Shaping a minibinder against a cytochrome c

The target is a cytochrome c from Bdellovibrionota, possibly a single domain of it: MKLFKTAIFMLLLAFSVYASESSPTLKSVMKGLGDSVDELNRGIFYEDFKVIETAAHKIANHPKPKTQLPIVVKTLKERMAKFKSFDSKVHDSAAEIVELARKQDLNSIMEKHTVIMNNCVACHTQFRSEISQALSSFSKNTKAK

The starting binder is an 87-residue helical protein: SEAEEELEEKLEEAIEQFQNGEIDEDTLIMKLMIAFAEYAEDSGQPEEYIEELMEEFIDEAEELGVSREDLEEYFDMYEDFMEERNN

The site has two main parts. The binder's helices 1 and 3 meet the target's largely hydrophobic N-terminal stretch, including M1, L11 and L12. Helices 2 and 4 cover target residues K64 to D87, where P70, I71, V73 and M80 lie among several lysines. All structures and outcomes here are computed, and none has been measured. Each variant is compared with the parent sequence, meaning the best design up to that point.

Binder E8 in helix 1 grazes target K5 and F9, while Y74 in helix 4 rests against target V73 and K77. Does E8Y+Y74Q strengthen binding? No, predicted binding gets weaker, and the parent stays. The variant cannot be placed reliably on the target. Losing the aromatic ring over V73 may be the cost, but either swap could be responsible.

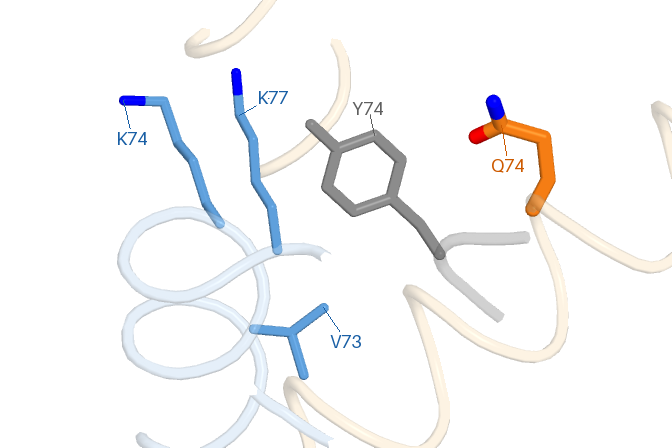
Y74Q beside target V73, K74 and K77, with the old side chain in gray, the new one in orange and target residues in blue. These views use one predicted model apiece and draw its polar contacts as dashes; only those that persist from model to model count as bonds in the text.

Binder E73, in helix 4, makes no lasting contact with the target. How does the charge reversal E73K stack up against the parent sequence? It falls behind in predicted binding and is dropped. Its position on the target becomes uncertain, which the contacts do not explain.

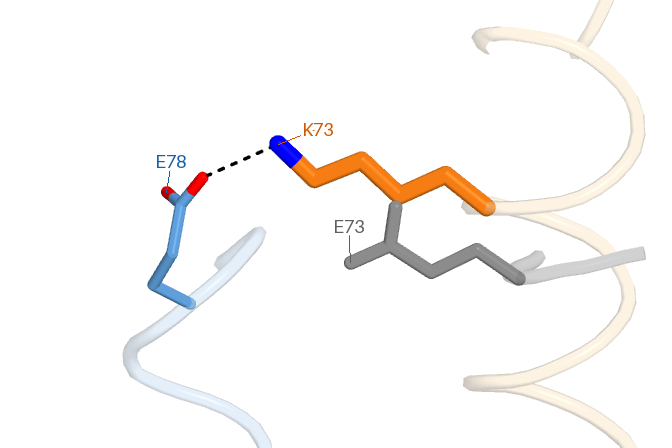
E73K near target E78.

Binder I34 in helix 2 sits against target P70, I71 and F138, and N87 at the binder's tip has no regular partner. Could I34M+N87T cost the binder some of its grip? No, the modelled grip tightens, and both swaps are kept. M34 meets the same three residues, T87 remains free, and binder D26 gains contact with target K74. Flexible methionine may fit this hydrophobic patch better than branched isoleucine, though the swaps are not separated here.

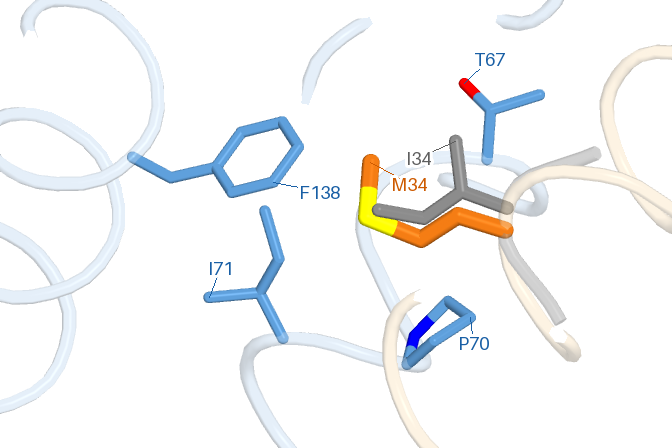
I34M among target T67, P70, I71 and F138.

Binder K31 in helix 2 has no steady contact, whereas F57 in helix 3 leans on target F4. What does K31R+F57Y do to the strength of the complex? It is predicted to weaken it greatly, so neither swap is kept. No dependable binding arrangement emerges. Tyrosine's hydroxyl may be unwelcome in a nonpolar contact, although K31R could also contribute.

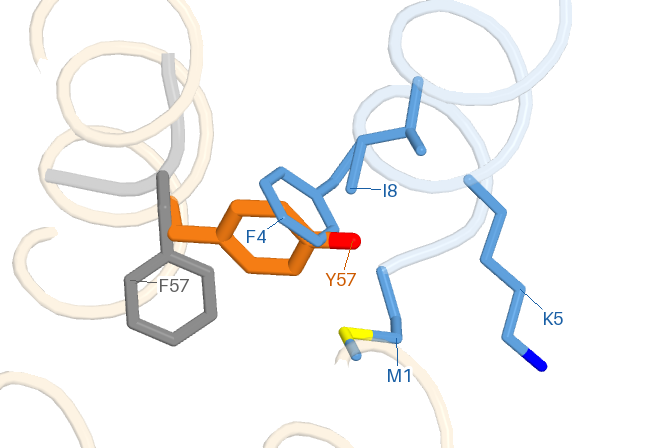
F57Y with target M1, F4, K5 and I8.

Binder D42 in helix 2 just brushes target Y18 and S20, and F57 still lies against target F4. Pick the right word for the predicted binding of D42L+F57L: stronger or weaker? Much weaker, and the parent stands. Again the binder has no clear placement. Both replacements of F57 fare badly, suggesting that target F4 favors a plain aromatic ring, but each comes with a second swap.

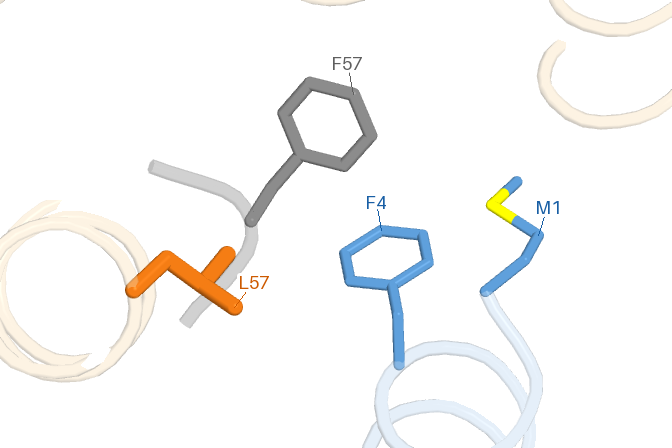
F57L next to target M1 and F4.

In the binder's helix 4, M77 touches target V73, K77 and M80, and E84 only skims target K64. Does M77I+E84S strengthen binding? Yes, predicted binding improves, and this becomes the parent sequence. I77 keeps V73 and M80 but gives up the lysine. Binder S84 touches target K84, and the backbones of binder S84 and M82 hydrogen-bond to target K64. Against that, binder D80 loses its backbone hydrogen bond to target K84, and binder R85 sits near the like-charged K64. The smaller side chains may let this helix settle closer.

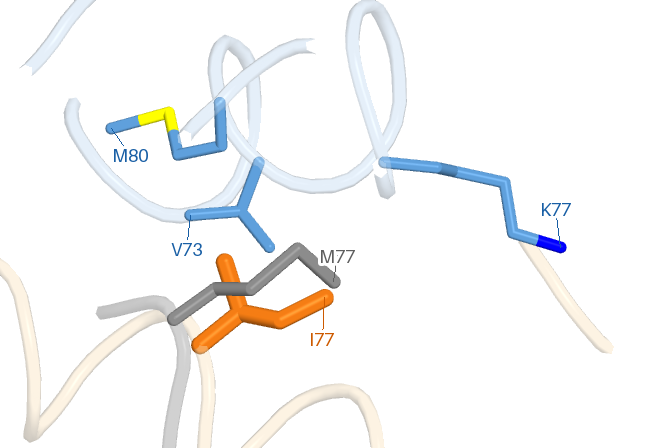
M77I with target V73, K77 and M80.

Binder E6 in helix 1 is clear of the target. Binder R85 in helix 4 forms a salt bridge with target D87, hydrogen-bonds to the backbone of A60, touches H62 and H91, and lies near K64. How does E6A+R85W compare with the parent sequence? It is far behind in predicted binding and is set aside. With no trustworthy model of the complex, one can only infer that the arginine's polar contacts go uncompensated in this variant.

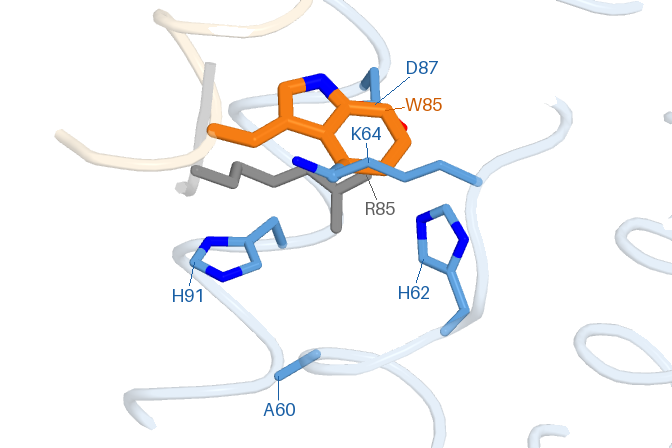
R85W with target A60, H62, K64, D87 and H91.

Binder S84 holds target K64 through its backbone and touches target K84, while R85 has the contacts just described. Could S84G+R85W cost the binder some grip? Yes, the computed grip loosens sharply, and the parent is retained. The binder finds no settled position. Besides the loss of the salt bridge, glycine may fray the end of helix 4.

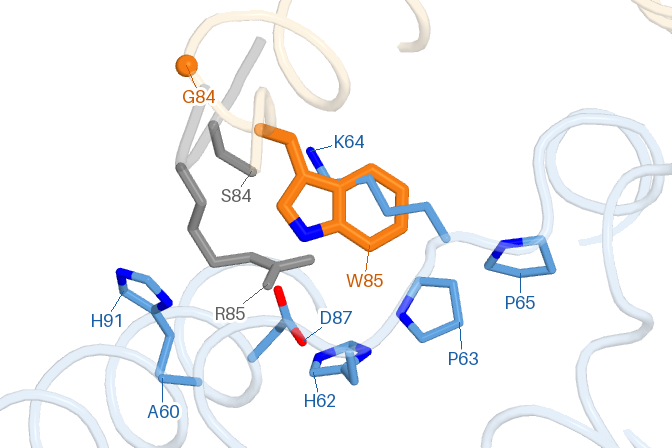
S84G+R85W near target A60, H62, P63, K64, P65, D87 and H91.

Binder F81 in helix 4 nestles among target K64, L69, M80, F83, K84 and D87, with a backbone hydrogen bond to K64. One turn along, R85 still pairs with target D87. What does F81M+R85W do to the complex? It strengthens it in the prediction, and both swaps carry forward. M81 keeps all those neighbors except K64. W85 lies along target K64, P65, K66 and L69 and hydrogen-bonds to D87, while binder S84 gains a hydrogen bond to target S88. Binder M82 loses K64, and binder T27 loses a hydrogen bond to target K74. Since tryptophan fares badly in both variants that keep F81, the slimmer methionine plausibly makes room for it.

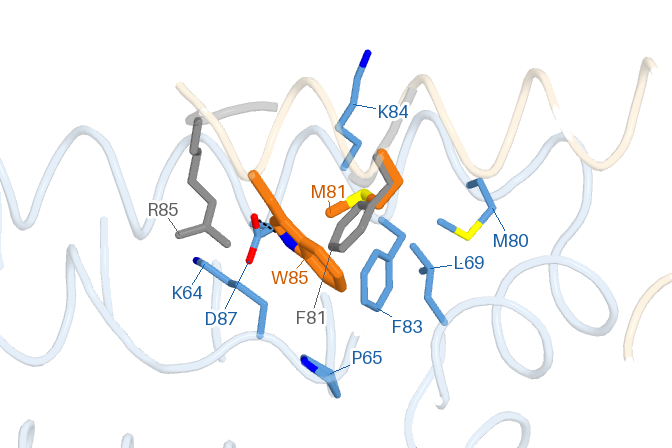
F81M+R85W against target K64, P65, L69, M80, F83, K84 and D87.

Binder L28 in helix 2 has no consistent contact with the target. Is L28V predicted to bind more strongly or more weakly? More strongly, so it joins the parent sequence. V28 is also out of contact, and the only new feature is binder K31 approaching the like-charged target K145. The contacts do not account for the gain.

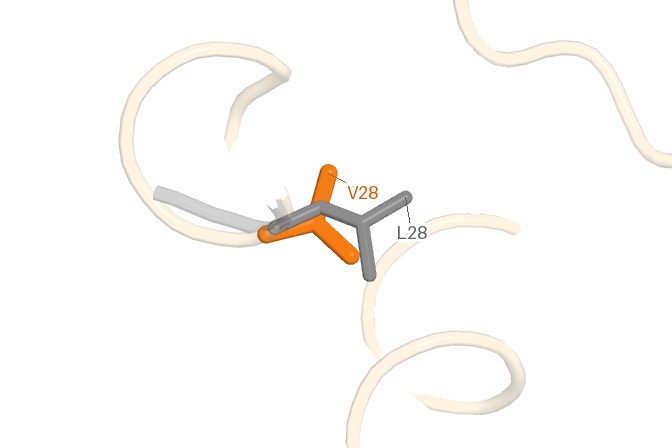
L28V, with no target residue close enough to draw.

Binder A37 in helix 2 sits against target T67. Does A37G strengthen binding? No, predicted binding gets far weaker, and alanine stays. The variant has no convincing placement. Glycine removes the methyl group that meets T67 and makes a helix less stable, and either effect could explain the large loss.

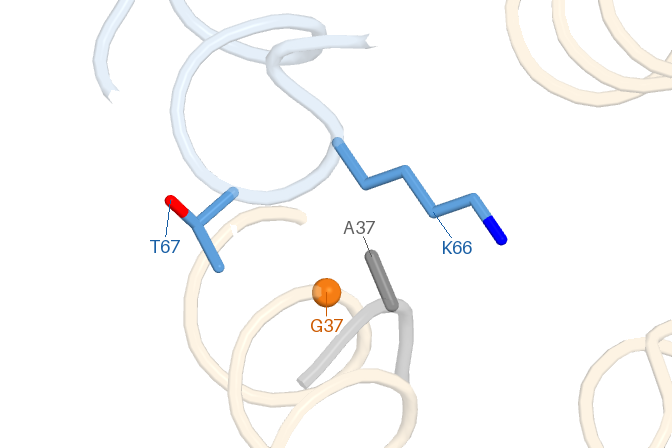
A37G beside target K66 and T67.

Binder T87, the last residue, makes only glancing contact with target H91. How does T87N, which restores the starting residue, stack up against the parent sequence? It is roughly level in predicted binding, so threonine remains. Asparagine brushes H91 just as lightly. This hints that I34M drove the earlier gain from I34M+N87T, although the parent has changed since.

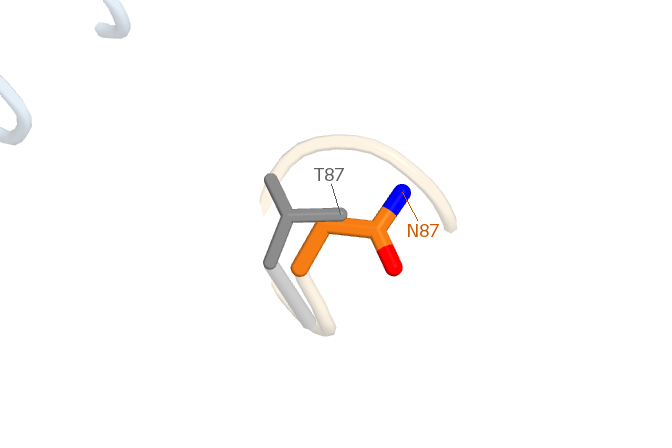
T87N, with no target residue within drawing range.

In the binder's helix 2, T27 grazes target K74 and K31 lies near target K145. Could T27D+K31L loosen the binder's grip? No, the modelled grip stays about as before, and the swaps are not adopted. D27 forms a salt bridge with K74, and L31 reaches target F138. Both look favorable, but exposed salt bridges often earn little once the cost of displacing water is paid.

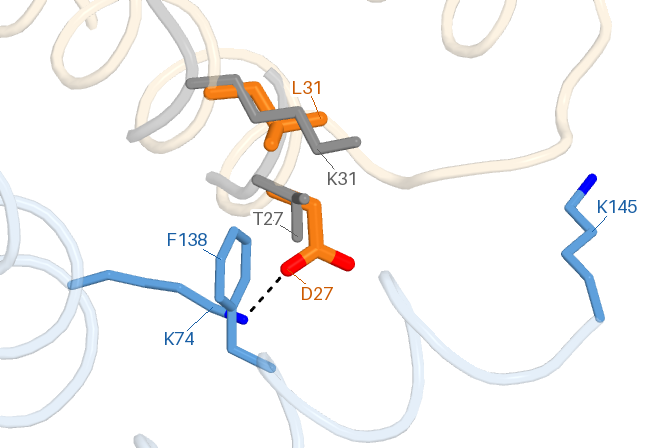
T27D+K31L with target K74, F138 and K145.

Neither binder Q45, in the loop after helix 2, nor E73 in helix 4 holds a steady contact. What does Q45L+E73K do to the strength of the complex? It is computed to weaken it severely, and the parent is unchanged. No reliable arrangement is found, and no lost contact explains why. Leucine may disturb the loop, but E73K also fares poorly alone in the starting design.

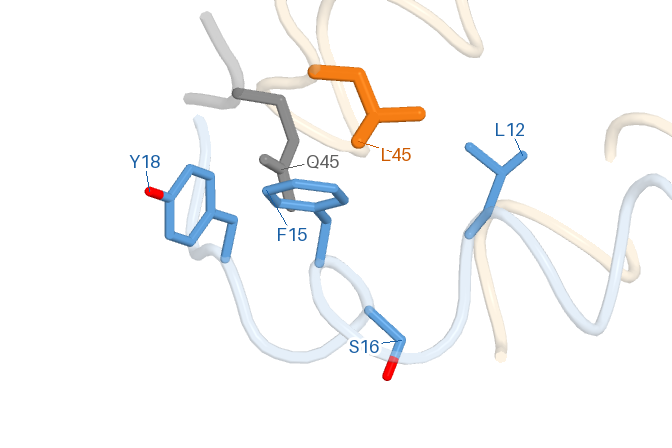
Q45L near target L12, F15, S16 and Y18.

Binder E41 in helix 2 touches target S23, and Y78 in helix 4 covers target L69 and P70. Which word fits the predicted binding of E41Q+Y78H, stronger or weaker? Far weaker, so both swaps are discarded. The binder's placement is again uncertain. Smaller, more polar histidine probably covers the leucine and proline poorly, though E41Q may share the blame.

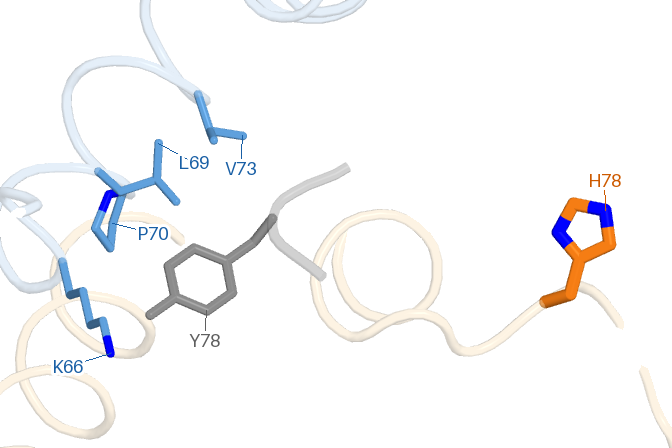
Y78H with target K66, L69, P70 and V73.

Binder E55 in helix 3 and E73 in helix 4 both lack a regular target partner. Does E55D+E73K strengthen binding? Yes, predicted binding is stronger, and both swaps are kept. K73 forms a salt bridge with target E78, while D55 stays out of contact. Binder E12, Y39 and E56 pick up contacts with target M1, L12 and L11, respectively. The salt bridge may help, but the two earlier E73K variants suggest that any benefit depends on D55 or on the rest of the sequence.

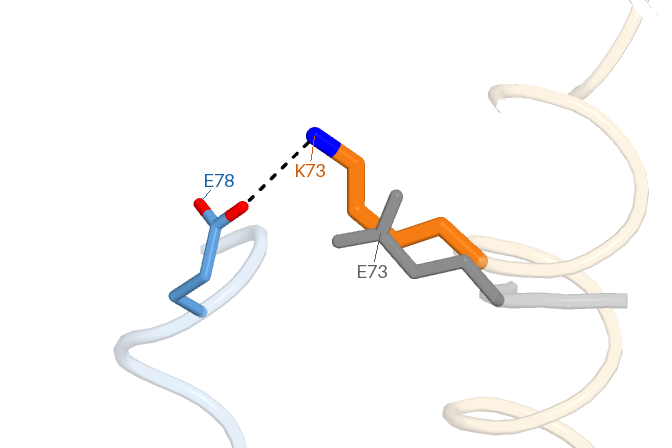
E73K and target E78.

This variant is the best overall, with a confidently modelled interface and far better predicted binding than the start. It carries L28V+I34M+E55D+E73K+M77I+F81M+E84S+R85W+N87T.

Its sequence is: SEAEEELEEKLEEAIEQFQNGEIDEDTVIMKLMMAFAEYAEDSGQPEEYIEELMDEFIDEAEELGVSREDLEKYFDIYEDMMESWNT

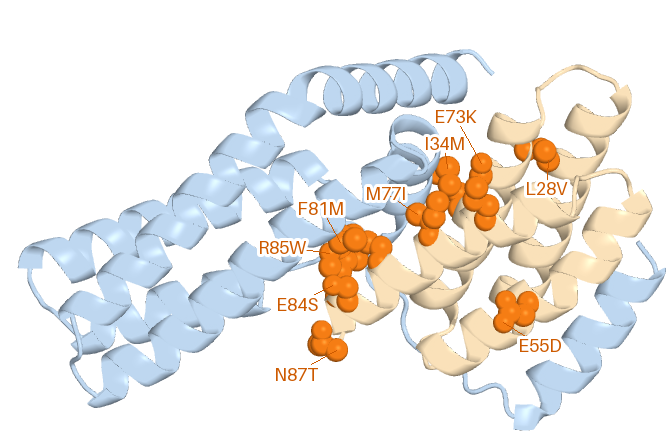
The whole final complex, with the target in pale blue, the binder in pale orange and side chains that differ from the start as orange spheres.

The predictions favor hydrophobic coverage of both parts of this site. In the binder's helix 2, they favor methionine at 30 and 34 over target P70, I71 and F138, and alanine at 37 against target T67. In helix 3, phenylalanine at 57 appears to suit target F4. Helix 4 does best with tyrosine at 74 and 78, isoleucine at 77 against target V73 and M80, and methionine at 81 paired with tryptophan at 85.

Polar contacts complete the modelled interface: binder D26, K73 and D80 pair with target K77, E78 and K84, and binder S84 hydrogen-bonds to target S88. An added salt bridge is no guarantee of a gain, however. The predictions argue against glycine at binder position 37 and against tryptophan at 85 while F81 remains. More tentatively, since those swaps come in pairs, they discourage glycine at 84 and replacing the aromatic residues at 57, 74 and 78.